The target is large ribosomal subunit protein bL9 from Chlorobium phaeobacteroides.

Target sequence: MKVILRKDVAALGDAGEVVAVKNGYANNYLIPQGMAIRATEGTLKALETERKQQVKKVEMLRKTARELAAKIEQMTLKVFAKAGESGKLFGTVTSGDIADALKAQGIEIDRRKITLEAPVKTLGKYEADAKVFSDVAVKISFEVEAEGSEA

Starting minibinder sequence: GPSLEDAARAAALMAEAEAAMKELKREGKSEEEFQIVVAEFFDKIGDMPEAEQPRLNSFLRKLIRELQQ

Folding the sequences together gives this model.
């Protein structure tokens, strides 16, 4: 019988896929466990409509993410930190600090999507990686400056 | 009688399933390999006496849940 997966199932596929399985496996395990629903004319038509709307949503999100990535690529972000006279920081710059600096520029990115290659321990210029969307990544060029360079 | 023979067949299937699934987990087999075996045992229930099928289904679901804990 054909079923629509509601969860990722090893050996079968990902959530939302239509797969053919043996009747016992579907009726006695997949369906009762909430892992699949029976593929009927009605459920297949509803799935097709949902897929079409999701494709449009994903395309718009991807377009927005590319525009944001282009904006980030063209900037050098300033990050302020406390440092000693040697230029050593009293701590480190984290992905959270980068996210906060981006937010001050009107750009919101989840700090968990920002990755640093190495710990930032001194003043200077660095790069971080940001995953703006599933297939949209960008490098963030940032410069760590001493806190109080203005005040 | 026939109900005793049916119960014996059901018990044998339960023992076979438990042994097979526990061995797969002990050997560290992938979830994919585990699900293939799960599908085989749920299909085998269809060949069992109808009176035993609800108990067999309940047993297999419980076994799988415990092994995936």
């Amino acid at each position: 019988m054909k079923v629509i997966l509601r969860k990722d199932v090893a050996a079968l596929g990902d959530a939302g896929e239509v797969v053919a399985v043996k009747n016992g496996y579907a009726n006695n395990y997949l369906i009762p466990q909430g892992m699949a629903i029976r593929a009927t004319e009605g459920t297949l038509k509803a799935l097709e409509t949902e897929r079409k709307q999701q494709v449009k949503k994903v395309e718009m999100l991807r377009k927005t993410a590319r525009e944001l990535a282009a904006k980030i690529e063209q900037m050098t972000l300033k990050v302020f930190a406390k440092a000693g006279e040697s230029g050593k920081l009293f701590g480190t710059v984290t992905s959270g600090d980068i996210a906060d600096a981006l937010k001050a520029q009107g750009i919101e990115i989840d700090r968990r999507k920002i990755t640093l290659e190495a710990p930032v321990k001194t003043l200077g210029k660095y790069e971080a990686d940001a995953k703006v969307f599933s297939d949209v990544a960008v490098k963030i060029s940032f410069e760590v400056e001493a806190e109080g360079s203005e005040a | 009688g026939p109900s005793l023979e049916d119960a014996a067949r059901a018990a044998a299937l339960m023992a076979e399933a438990e042994a097979a699934m526990k061995e797969l987990k002990r050997e560290g087999k992938s979830e994919e390999e585990f699900q293939i075996v799960v599908a085989e045992f749920f299909d085998k229930i269809g060949d069992m006496p109808e009176a035993e099928q609800p108990r067999l289904n309940s047993f297999l679901r419980k076994l799988i849940r415990e092994l995936q804990q």

Every structure and effect described here comes from computational prediction rather than measurement.

## Mutant 1

V38I and D43N alter helix 2 of the starting binder, which has no reliable placement on the target and thus no assignable contacts. What the pair does to predicted binding is strengthen it, and this mutant becomes the template, the design on which further mutations are made. Ile38 rests against target Tyr25 and Tyr29, while Asn43 meets target Lys22 and hydrogen-bonds to the backbone of Gly24 and Tyr25. A larger hydrophobic group and a new hydrogen-bond donor may both help, but their effects cannot be separated.

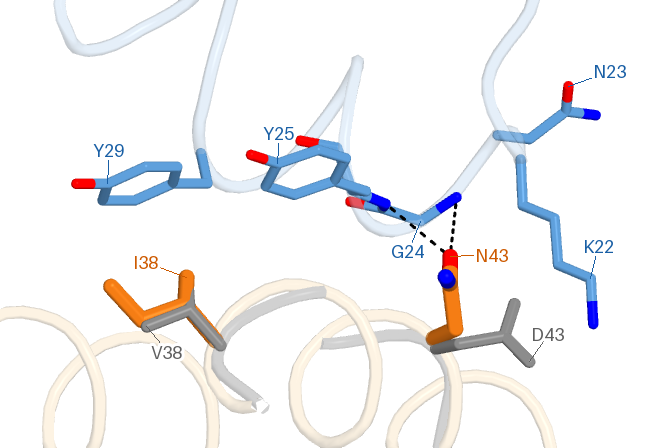
V38I and D43N near target Lys22, Gly24, Tyr25 and Tyr29, with old side chains gray, new ones orange and target residues blue. The close-ups each come from a single predicted structure, whose polar contacts are dashed; a bond that most other predictions lack is treated as absent in the text.

## Mutant 2

A39W enlarges a helix 2 residue that lies against target Tyr25. With A39W, the binder is expected to bind more tightly, and the mutation is kept. Trp39 reaches target Ala11 as well as Tyr25, plausibly burying more nonpolar surface. Its neighbours also adjust: binder Gln35 trades a hydrogen bond to target Tyr25 for one to the Ala10 backbone, and gains contact with target Met35.

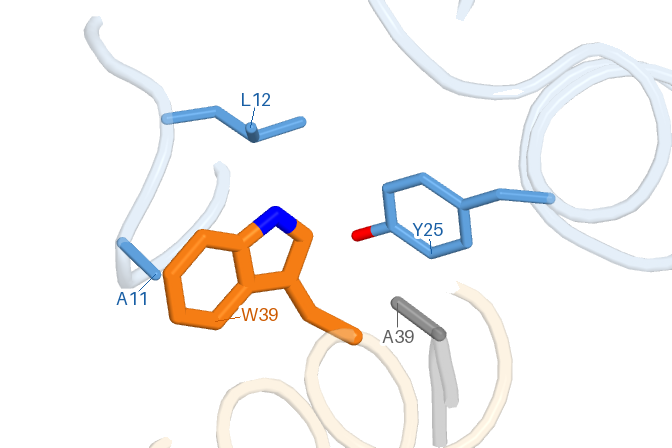
A39W beside target Ala11, Leu12 and Tyr25.

## Mutant 3

E18T changes a helix 1 residue with no lasting target contact, W39A removes the ring against target Ala11 and Tyr25, and R61V replaces a helix 3 arginine hydrogen-bonded to target Asn28. Predicted binding after these mutations is much weaker, and the template stands. The mutant has no dependable bound position. Losing two large contacting side chains could be responsible, although no mutation is tested alone.

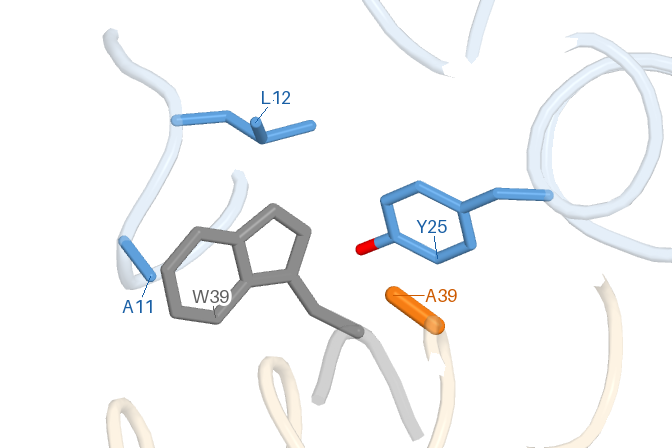
W39A with target Ala11, Leu12 and Tyr25.

## Mutant 4

E32L and W39Y replace helix 2 residues that touch target Ala10 and the Ala11–Tyr25 patch, respectively, while N57L replaces a helix 3 contact with target Asn28. What they produce in the prediction is far weaker binding, so they are dropped. No convincing complex forms. The leucines may be poor substitutes for polar groups at the interface, but there are no trustworthy contacts to confirm this.

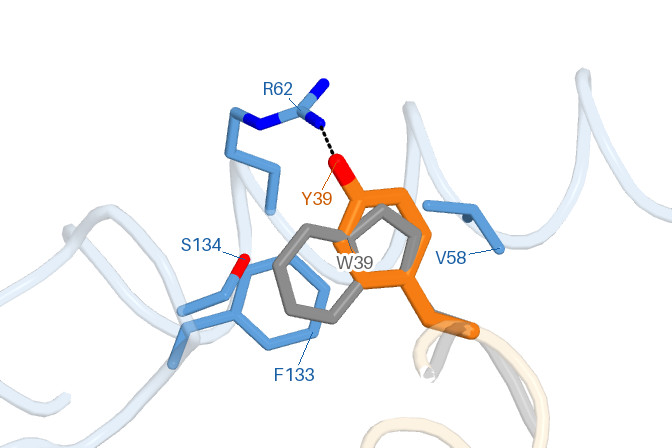
W39Y near target Val58, Arg62, Phe133 and Ser134, with the old binder laid onto the new pose.

## Mutant 5

Q35K replaces the helix 2 glutamine that hydrogen-bonds to the target's Ala10 backbone and touches its Met35. Computationally, the binder carrying Q35K compares very unfavourably with the template, which is retained. This one change leaves the binder without a reliable placement. The likely difficulty is a positive charge in a largely nonpolar site that suits a neutral amide.

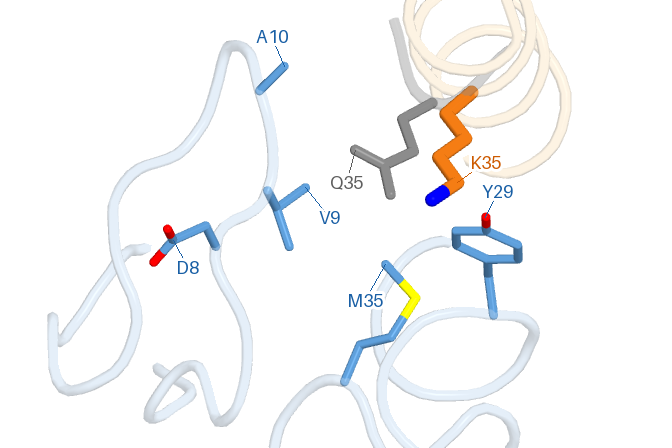
Q35K among target Asp8, Val9, Ala10, Tyr29 and Met35.

## Mutant 6

Q35M removes the same bond to target Ala10, and G46D changes a helix 2 glycine that only grazes target Lys22. Their effect on modelled binding is to weaken it, and neither is kept. The new methionine touches target Ala10 and Met35 without a hydrogen bond, and Asp46 lies against target Lys22. Binder Phe42 loses target Gly24, and binder Gln68 loses its bond to target Gln33. The missing hydrogen bonds may explain the decline, though either mutation could be the cause.

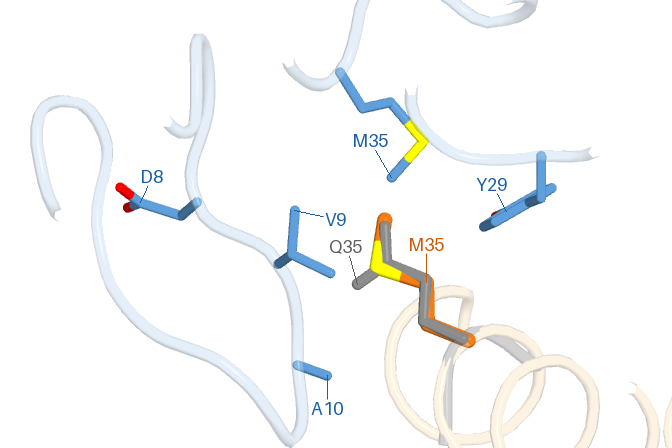
Q35M among target Asp8, Val9, Ala10, Tyr29 and Met35.

## Mutant 7

A20D adds charge at a helix 1 position with no steady partner on the target, and E32D shortens the side chain touching target Ala10. With both, the binder is expected to bind much less tightly, leaving the template unchanged. Its position on the target becomes uncertain. Asp20 might disturb the binder's own fold, since aspartate suits helices less well than alanine does.

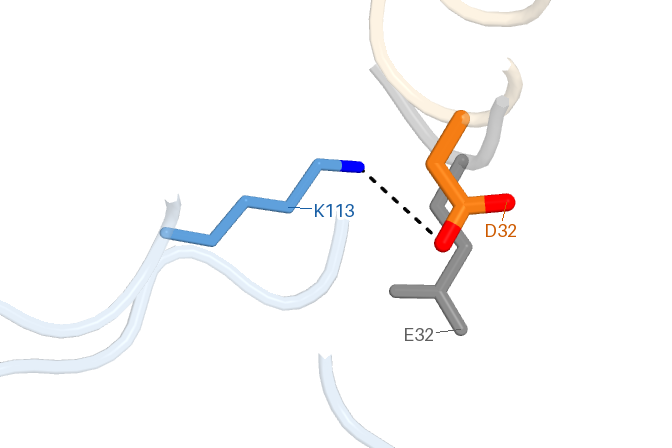
E32D near target Lys113, with the old binder superimposed on the new pose.

## Mutant 8

W39A and R61V again remove the tryptophan against target Ala11 and Tyr25 and the arginine bonded to target Asn28, now alongside F59L, at a helix 3 site outside the interface. Computed binding after these mutations is far weaker, and they are set aside. No well-defined complex emerges. The pair shared with mutant 3 is one suspect, but Leu59 could also alter packing within the binder.

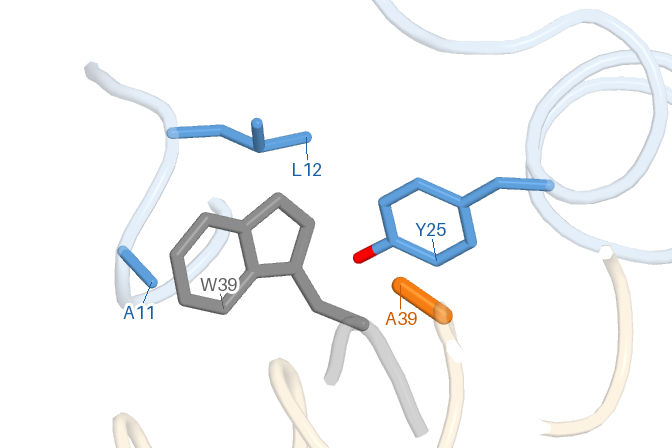
W39A next to target Ala11, Leu12 and Tyr25.

## Mutant 9

E23R reverses a charge on helix 1, at a residue that makes no persistent target contact. What it produces is essentially unaltered predicted binding, and the template stays. Arg23 likewise remains clear of the target. Binder Arg61 loses its hydrogen bond to target Asn28, which suggests that this bond contributes little.

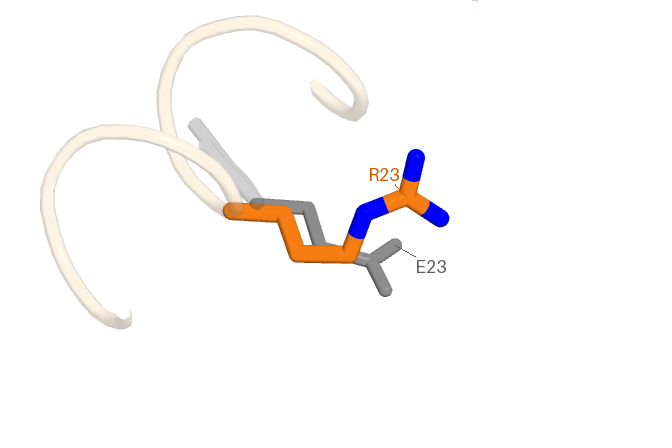
E23R, with no target residue close enough to be drawn.

## Mutant 10

E32D shortens the residue on target Ala10, and W39A trims the one on target Ala11 and Tyr25. Computationally, this binder compares unfavourably with the template and does not replace it. Asp32 touches target Ala10 and Ala11 and bonds to the latter's backbone, while Ala39 retains only target Tyr25. Binder Gln35 loses its backbone hydrogen bond, and binder Ile36 leaves target Ala10. These losses apparently outweigh the gains.

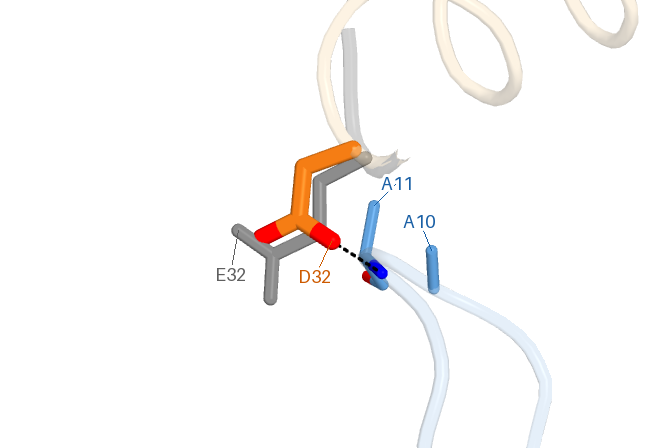
E32D beside target Ala10 and Ala11, with the old binder laid onto the new pose.

## Mutant 11

N57Q, R61N and Q68S all fall on helix 3, where Asn57 and Arg61 contact target Asn28 and Gln68 hydrogen-bonds to target Gln33. What they do to predicted binding is weaken it greatly, and none is carried forward. The binder cannot be placed with confidence. All three replacements are polar, so altered reach or shape may matter more than polarity along this face.

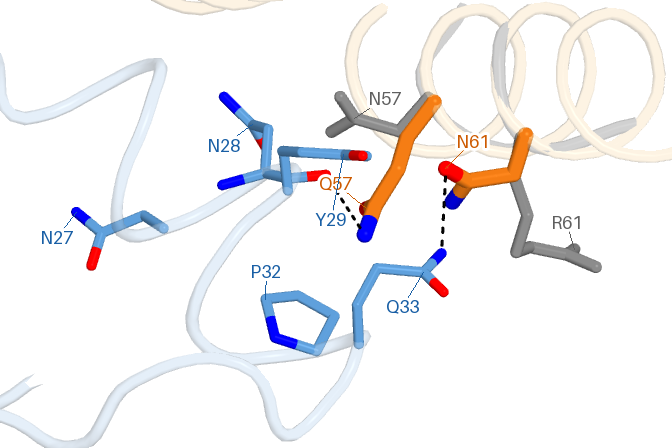
N57Q and R61N near target Asn27, Asn28, Tyr29, Pro32 and Gln33, with the old binder overlaid on the new pose.

## Mutant 12

F42I removes a helix 2 ring nestled against target Gly24, Tyr25, Asn28 and Tyr29. It comes with N43E, at a residue now only brushing target Lys22, and R61Q, at the arginine bonded to target Asn28. With these mutations, the binder is expected to bind far less tightly, and the template is retained. No credible docking remains. Loss of the broad aromatic contact is a plausible cause, although it is not isolated.

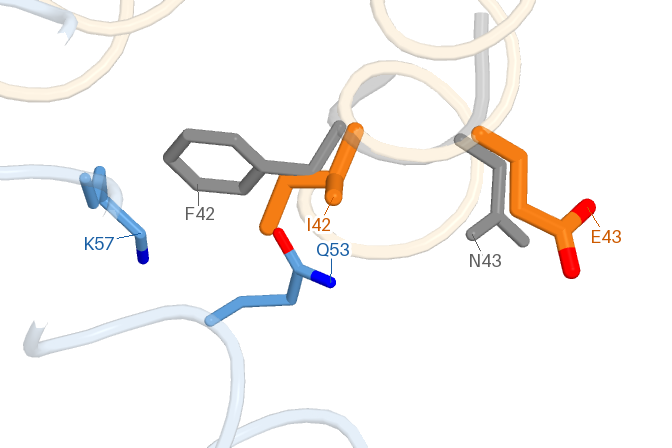
F42I and N43E near target Gln53 and Lys57, with the old binder superimposed on the new pose.

## Mutant 13

E32D, W39A and R61V combine changes at the residues touching target Ala10, the Ala11–Tyr25 patch and Asn28, respectively. Predicted binding after these mutations is stronger, and this mutant becomes the template. Asp32 rests on target Ala10, Ala39 on Tyr25 and Val61 on Asn28. Binder Gln35 moves its hydrogen bond to target Tyr29, and binder Ile36 gains target Ala11.

Only R61V separates this design from mutant 10, so valine is beneficial in this background, perhaps because a compact side chain lets the helices settle differently. Context evidently matters, since W39A and R61V also occur together in mutants 3 and 8, which lack Asp32 and each carry another mutation.

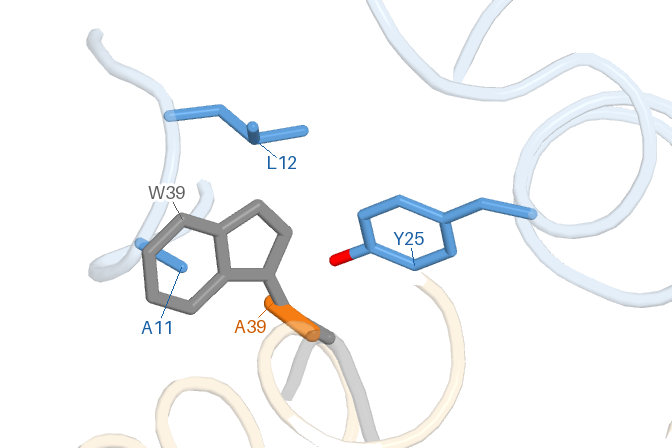
W39A alongside target Ala11, Leu12 and Tyr25.

## Mutant 14

E18R on helix 1 and E50D on helix 3 alter residues without stable target contacts, while V61A shrinks the side chain against target Asn28. What they produce in the model is about the same binding, so the template stays. Arg18 and Asp50 remain off the interface, and Ala61 scarcely reaches Asn28. Binder Phe42 gains contact with target Gly24 and Asn28, which may compensate.

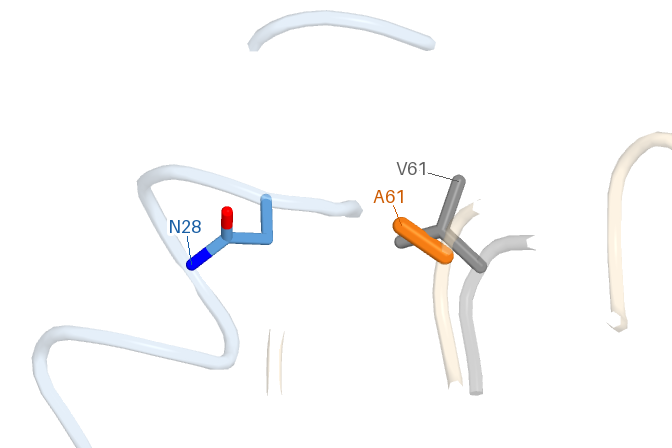
V61A beside target Asn28.

## Mutant 15

N43E, now alone, places an acid where the template's asparagine lightly touches target Lys22 and Tyr25. Computationally, the binder carrying N43E binds less favourably than the template, and the mutation is discarded. Glu43 lies against target Lys22 but forms no salt bridge. Binder Asp47 already pairs with that lysine, so another acid may bring repulsion and a desolvation cost with little return.

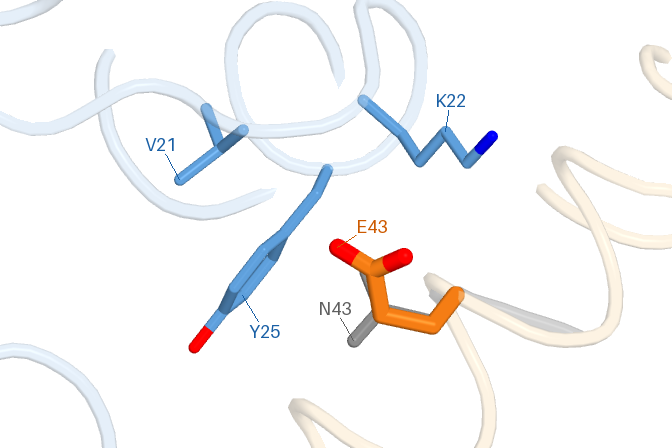
N43E near target Val21, Lys22 and Tyr25.

## Mutant 16

A19V and E23R change two helix 1 residues that have no regular contact with the target. What they do to predicted binding is leave it roughly as it is, and they are not adopted. Neither new side chain engages the target, which probably explains the indifference. Binder Gln35 adds packing against target Tyr29 without evident benefit.

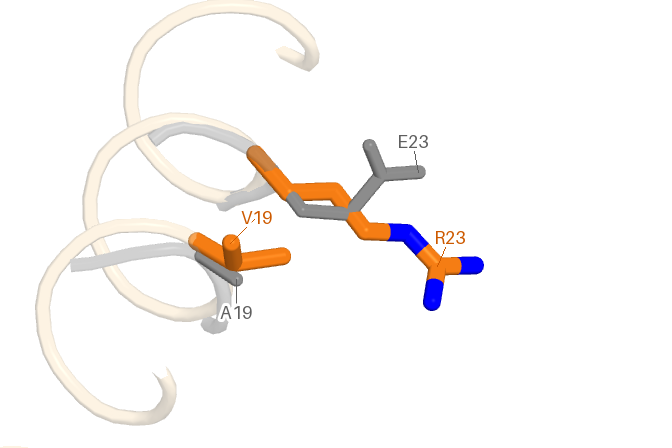
A19V and E23R, with no target residue near enough to be shown.

## Mutant 17

E18K and E40K reverse charges at non-contacting sites on helices 1 and 2, and V61R restores arginine where valine touches target Asn28. With these mutations, the binder is expected to bind much less tightly, and the template stands. Neither lysine engages the target, while Arg61 bonds to the backbone of target Asn28 and binder Asp32 to that of Ala11. However, binder Gln35 loses its bond to target Tyr29, Ile36 leaves target Ala10, and Phe42 leaves target Tyr25. Arginine may shift the binder off these contacts, consistent with mutant 10, although the lysines could also contribute.

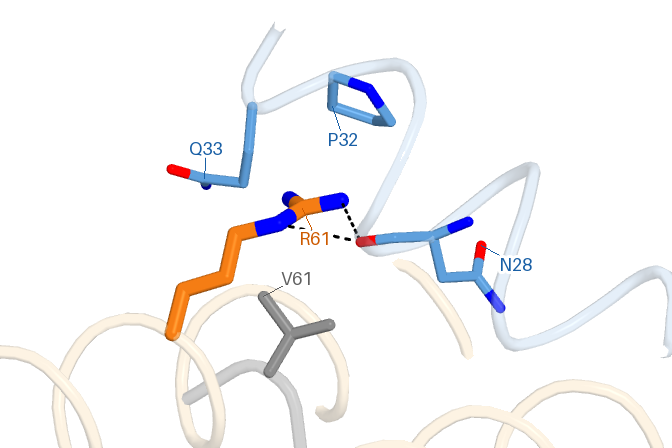
V61R near target Asn28, Pro32 and Gln33.

## The final design and the target's preferences

The best design is mutant 13, which carries E32D, V38I, D43N and R61V, with position 39 back at its original alanine. It is predicted to bind far better than the starting design, with moderate confidence in the interface.

Final sequence: GPSLEDAARAAALMAEAEAAMKELKREGKSEDEFQIVIAEFFNKIGDMPEAEQPRLNSFLVKLIRELQQ

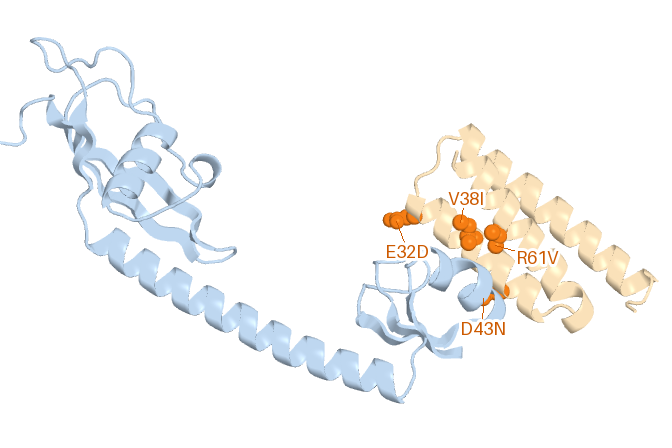
The final complex, with the target pale blue, the binder pale orange and side chains that differ from the start as orange spheres.

The predictions favour a binder whose helix 2 covers target Tyr25 and Tyr29 with nonpolar side chains, here Ile38, Ala39 and the aromatic Phe42, while Asp32 and Ile36 cover the target loop at Ala10 and Ala11. Tryptophan at binder position 39 helps in one background but is dispensable in another. Neutral amides are preferred at binder positions 35 and 43, with Gln35 hydrogen-bonding to target Tyr29, and binder Asp47 supplies the salt bridge to target Lys22. On helix 3, Asn57 and a compact residue at 61 face target Asn28, and Ile64 adds cover for target Tyr29.

The predictions disfavour lysine at binder position 35 and glutamate at 43. Less certainly, because the evidence comes from combined mutations, they also argue against replacing binder Phe42 or Asn57, placing methionine at 35, adding aspartate at 20 or 46, or returning arginine to 61 in the final design.